# Fitting a nanobody to ribosome-binding factor A

How does a binder grip a surface where greasy side chains lie among positive charges? This site on bacterial ribosome-binding factor A mixes exposed phenylalanine and isoleucine with lysine and arginine, so a nanobody must cover the nonpolar groups while accommodating their charged neighbours. All structures and outcomes here are computed predictions of binding, not measurements.

Target sequence: MARIRIGRLESELTKIITRTISAKLRDKNLAFITIRNLELSNDMSYAKIFYTFIGKMNKKNVQTALEKSSGVFKSEIAKAKFMRKIPNLIFQFDDISEKTRSLDDIFEKIHAEQDKNENT

Starting nanobody: QVQLVESGGGLVQAGGSLRLSCAASGSTSGLDRMGWYRQAPGKERELVAAIILSVGRTYYADSVKGRFTISRDNAKNTVYLQMNSLKPEDTAVYYCAAQGLYSVLGYWGQGTQVTVSS

Numbering is sequential along each chain rather than by an antibody scheme. Initially, binder Arg33, Tyr37, Leu47, Ala50, Ala97 and Gln99 surround target Phe32. CDR2 meets the target stretch from Ala23 to Ala31, while CDR3 spans a helix and the neighbouring strands. Each candidate adds mutations to the incumbent, the best design so far, and is compared with it.

## Tyr102 to Gln, Leu105 to His

In CDR3, Tyr102 rests against target Thr18 and Leu105 against target Thr100. The candidate underperforms in silico. Gln102 only grazes target Thr34, and His105 hardly reaches Thr100, suggesting that these polar replacements give up useful packing.

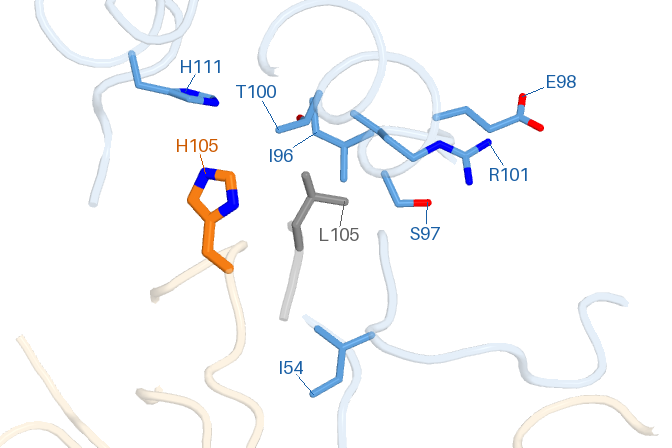
Leu105 to His near target Ile96, Thr100 and Arg101, with the old side chain gray, the new one orange and target residues blue. These views use one predicted model apiece and draw its polar contacts as dashes; only those that persist from model to model count as bonds in the text.

## Tyr102 to Trp, Leu105 to Asn, Gly106 to Ser

The same two CDR3 contacts are altered, along with Gly106, which brushes target Ile54. In silico, this combination also underperforms. No reliable pose emerges, so the contacts cannot explain why.

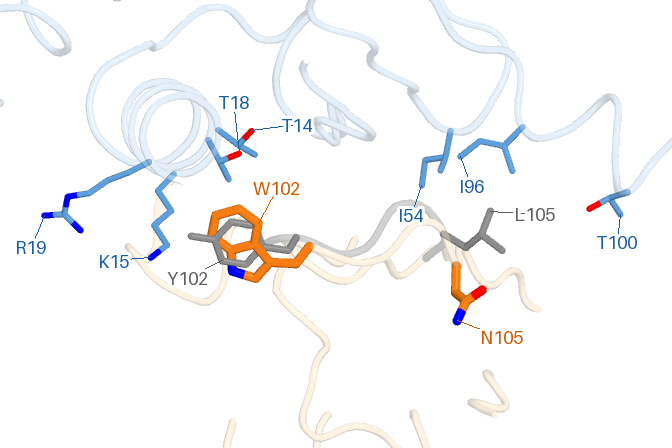
Tyr102 to Trp and Leu105 to Asn near target Lys15, Thr18 and Thr100.

## Asp32 to Asn, Leu101 to Glu, Ser103 to Asp

Asp32 in CDR1 hydrogen-bonds to target Ser22. In CDR3, Leu101 touches target Thr18, and the Ser103 backbone bonds to target Thr34. This candidate outperforms in silico and becomes the incumbent.

Glu101 keeps the Thr18 contact and takes over the hydrogen bond to Ser22, which Asn32 now only skims. Asp103 preserves the backbone bond. The added negative charge may suit this basic surface, though no single mutation can be credited.

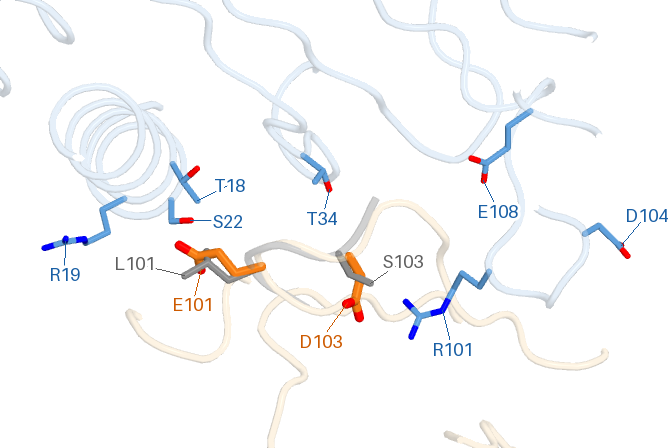
Leu101 to Glu and Ser103 to Asp near target Thr18, Arg19, Ser22 and Thr34.

## Tyr102 to Asp, Leu105 to Ala, Tyr107 to Arg

Within CDR3, Tyr102 lies against target Thr18, Leu105 now just brushes target Ile54, and Tyr107 has no consistent partner. The trio underperforms badly in silico, with no dependable pose. Losing large hydrophobic side chains may weaken packing or reshape the loop.

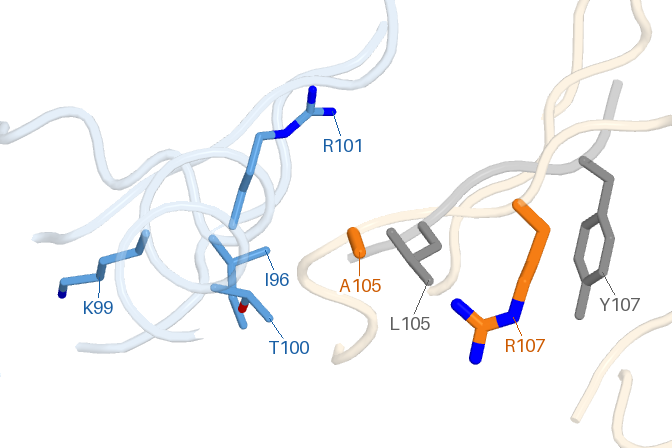
Leu105 to Ala and Tyr107 to Arg near target Ile96, Lys99, Thr100 and Arg101.

## Met34 to Arg, Val104 to Pro, Leu105 to Ile

Met34 in CDR1 grazes target Phe32. In CDR3, Val104 contacts target Ile96 and Leu105 skims target Ile54. The result underperforms in silico.

Arg34 stays peripheral, Pro104 trades Ile96 for target Thr34 and Arg36, and Ile105 finds no lasting partner. Framework Tyr37 also loses its packing against target Gly55, so the losses may outweigh the gains.

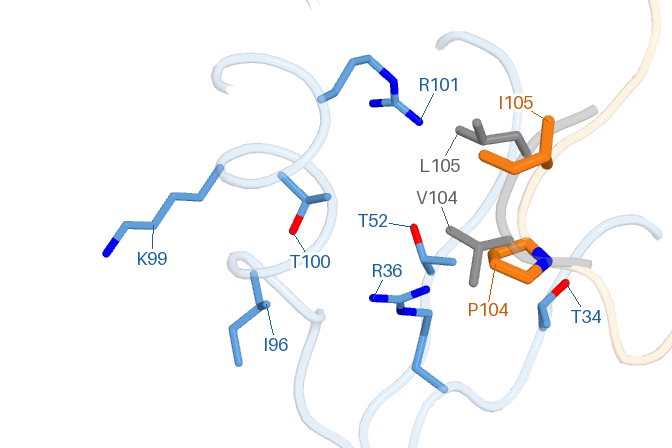
Val104 to Pro and Leu105 to Ile near target Thr34, Arg36 and Ile96.

## Arg33 to Ile, Arg57 to Thr, Val104 to Leu

Arg33 in CDR1 covers target Phe32 and hydrogen-bonds to target Thr34 and the Ile33 backbone. Arg57 in CDR2 bonds to the target's Ala23 backbone and lies against its like-charged Arg26, while Val104 meets target Ile96. The candidate underperforms by a wide margin in silico and cannot be placed reliably. The shorter side chains at 33 and 57 probably cannot replace the arginines' reach.

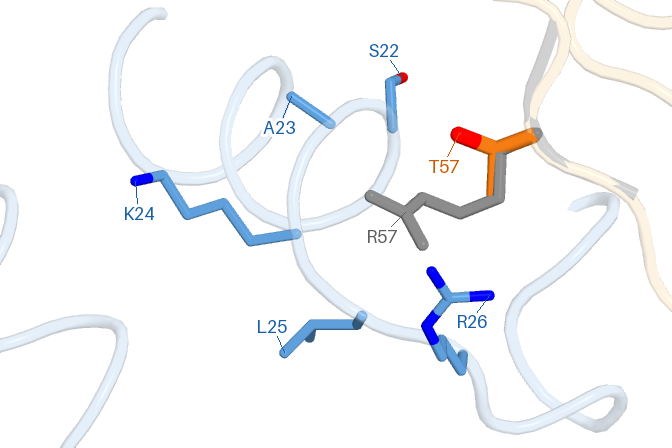
Arg57 to Thr, overlaid on the earlier pose, near target Ala23, Lys24 and Arg26.

## Arg57 to Val, Ala97 to Phe

Arg57 sits by target Ala23 and Arg26, and Ala97 in CDR3 touches target Phe32. In silico, the pair underperforms severely.

Val57 retains contact with Arg26, and Phe97 reaches Phe32 and target Ile54, but the pose shifts. Binder Tyr102 gains target Lys15 and Val104 gains target Thr34, while Tyr59 loses its hold on target Leu25, Arg26 and Asp27. The added bulk at 97 may lever CDR2 away.

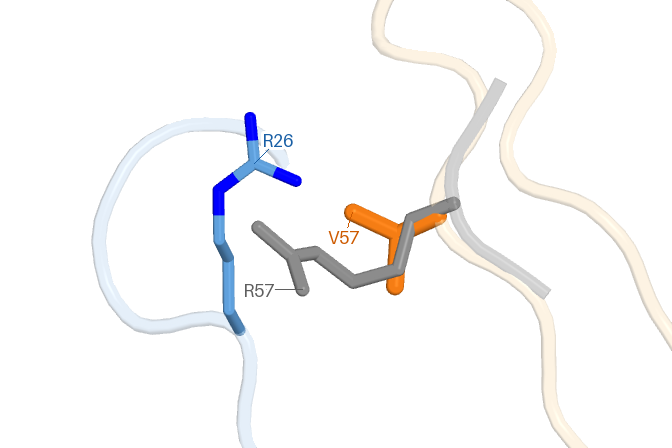
Arg57 to Val beside target Arg26, with the old binder overlaid on the new pose.

## Tyr59 to Phe, Val104 to Pro

Tyr59 in CDR2 lies along target Arg26, Asp27, Lys28 and Ala31, and hydrogen-bonds to the target's Leu25 backbone. Val104 touches target Ile96. Together the mutations outperform in silico, giving a new incumbent.

Phe59 keeps the ring contacts without the hydrogen bond. Pro104 now reaches target Thr34 and Arg36 while retaining Ile96, although binder Arg33 loses its bond to Thr34. Broader packing and a stiffer CDR3 may compensate. Pro104 also appeared in a losing candidate, so its company seems to matter.

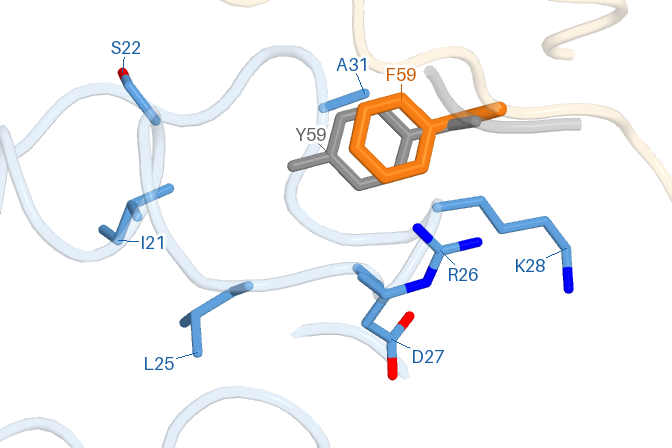
Tyr59 to Phe near target Leu25, Arg26, Asp27, Lys28 and Ala31.

## Met34 to Arg, Arg57 to Phe, Leu105 to Asn

Met34 skims target Phe32. Arg57 bonds to the backbone of target Ser22 and Ala23 but remains beside target Arg26. Leu105 now rests on target Lys99, Thr100 and Arg101. This set outperforms in silico and is carried forward.

Phe57 spreads over target Ala23, Lys24 and Arg26, while Arg34 and Asn105 make only glancing contacts. Binder Val55 gains target Ala23, framework Arg45 forms a backbone-to-backbone hydrogen bond with target Lys56, and Ala97 loosens from Phe32. Phenylalanine plausibly relieves charge repulsion while covering more surface than valine or threonine could, though its effect is not isolated.

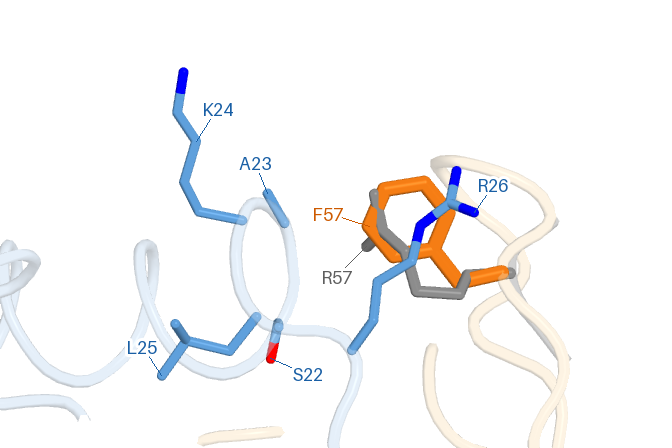
Arg57 to Phe near target Ala23, Lys24 and Arg26.

## Ala50 to Leu, Ile52 to Val, Phe59 to Trp

These CDR2 residues contact target Phe32, Ser22 and the Arg26 to Ala31 loop, respectively. The candidate underperforms sharply in silico, leaving no credible pose. Enlarging positions 50 and 59 may crowd a close fit.

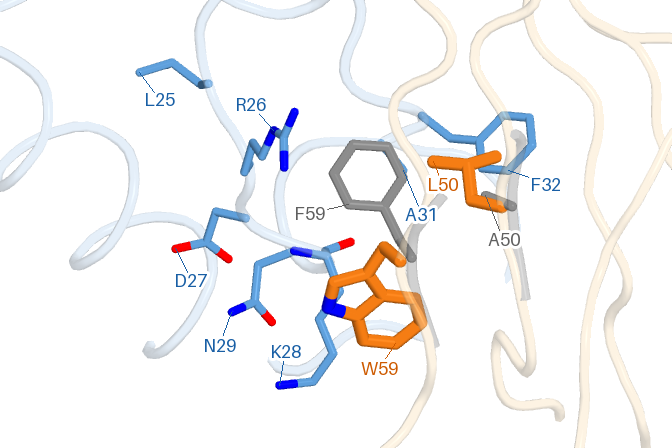
Phe59 to Trp and Ala50 to Leu, overlaid on the earlier pose, near target Arg26, Lys28 and Phe32.

## Arg33 to Leu, Tyr102 to Lys, Pro104 to Asn

Arg33 holds target Phe32 and the Ile33 backbone, Tyr102 meets target Thr18, and Pro104 touches target Thr34, Arg36 and Ile96. A heavy underperformance follows in silico, and the pose is unresolved. Leucine cannot make arginine's side-chain hydrogen bond, and Lys102 may be repelled by nearby target Lys15.

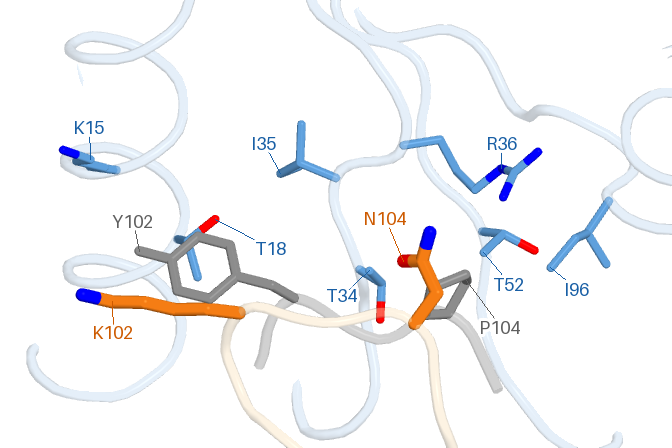
Pro104 to Asn and Tyr102 to Lys, overlaid on the earlier pose, near target Lys15, Thr18 and Arg36.

## Arg33 to Asn, Phe59 to Arg, Pro104 to Gln

Here the starting contacts are Arg33 with target Phe32 and Ile33, Phe59 with the target's Arg26 loop, and Pro104 with target Thr34, Arg36 and Ile96. The design greatly underperforms in silico. Its placement is uncertain, but Arg59 would probably bring positive charge close to target Arg26 and Lys28.

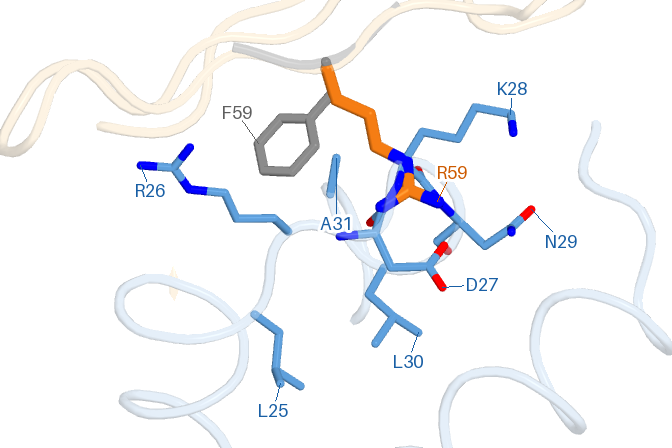
Phe59 to Arg, overlaid on the earlier pose, near target Arg26, Asp27 and Lys28.

## Phe57 to Tyr, Gly106 to Lys

Phe57 covers target Ala23, Lys24 and Arg26, while Gly106 grazes target Ile54. In silico, this candidate underperforms markedly and yields no trustworthy pose. The added hydroxyl may fit poorly, or CDR3 may depend on glycine's backbone freedom.

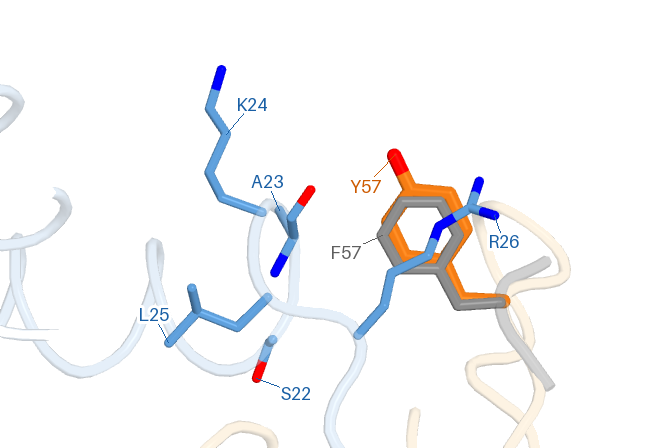
Phe57 to Tyr, overlaid on the earlier pose, near target Ala23, Lys24 and Arg26.

## Arg33 to Gly, Ala50 to Val, Phe59 to Asn

Arg33 and Ala50 both touch target Phe32, and Phe59 lines the adjacent target loop. The combination underperforms drastically in silico, without a settled pose. Removing the arginine and the ring likely strips away too much contact surface.

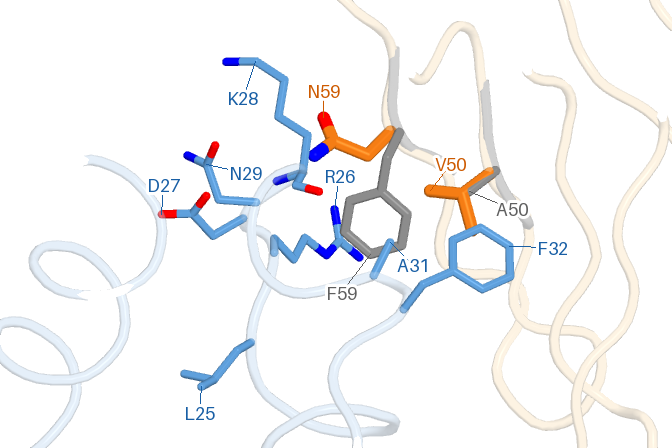
Phe59 to Asn and Ala50 to Val, overlaid on the earlier pose, near target Lys28, Ala31 and Phe32.

## Phe59 to Tyr, Ala97 to Thr, Asn105 to Gly

Phe59 lies along the target's Arg26 loop. Ala97 lightly touches target Phe32 and Ile54, and Asn105 skims Ile54. The candidate underperforms substantially in silico.

The binder adopts a different pose, with Tyr59 against target Phe32 and Gly55 and bonded to the target's Lys56 backbone. Thr97 and Gly105 lack consistent partners. Since earlier incumbents accommodated Tyr59, the CDR3 mutations may be responsible.

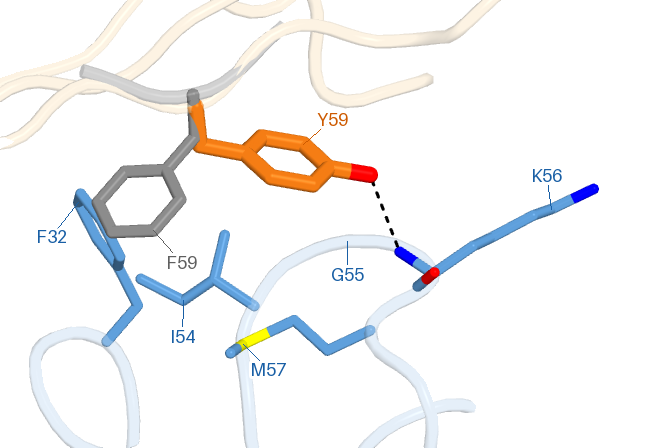
Phe59 to Tyr near target Phe32, Gly55 and Lys56, with the old binder overlaid on the new pose.

## Ile52 to Leu, Phe59 to Ile, Gly106 to Ala

Ile52 contacts target Ser22, Phe59 the target's Arg26 loop, and Gly106, faintly, target Ile54. In silico, these mutations strongly underperform, and no convincing pose forms. A branched side chain at 59 may be a poor substitute for a flat ring.

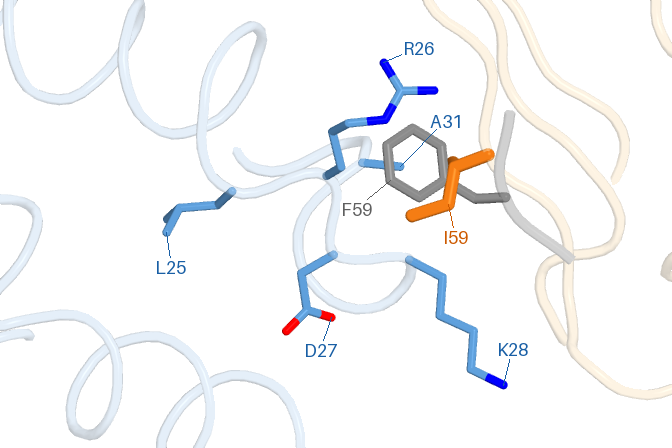
Phe59 to Ile near target Arg26, Asp27, Lys28 and Ala31.

## The resulting nanobody

The best design carries Asn32, Arg34, Phe57, Phe59, Glu101, Asp103, Pro104 and Asn105. It far outperforms the start in silico, and its interface is predicted with confidence.

Final sequence: QVQLVESGGGLVQAGGSLRLSCAASGSTSGLNRRGWYRQAPGKERELVAAIILSVGFTFYADSVKGRFTISRDNAKNTVYLQMNSLKPEDTAVYYCAAQGEYDPNGYWGQGTQVTVSS

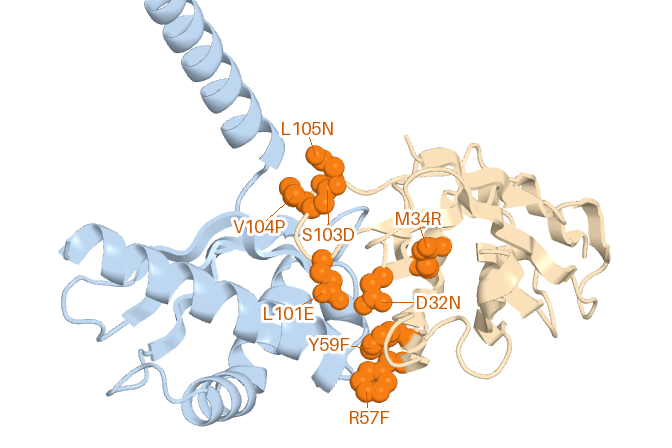
The final complex, with the target pale blue, the binder pale orange and side chains that differ from the start as orange spheres.

## What this target wants

The predictions favor enclosing target Phe32 and Ile54 with binder Arg33, Tyr37, Leu47, Gln99 and Trp108, while keeping positions 50 and 97 small. Arg33, Tyr37 and Gln99 also supply hydrogen bonds.

Along the target's basic loop, they favor phenylalanine at binder positions 57 and 59, with framework Asp62 forming a salt bridge to target Lys28. In CDR3, they favor Glu101 bonding to target Ser22, Tyr102 against target Thr18, a backbone bond from position 103 to target Thr34, and compact Pro104 against target Thr34, Arg36 and Ile96.

The predictions disfavor replacing Arg33, Tyr102 or Gly106, removing the ring at 59, and adding positive charge beside the target's basic residues. Because every candidate combines mutations, these preferences remain inferences from groups of changes.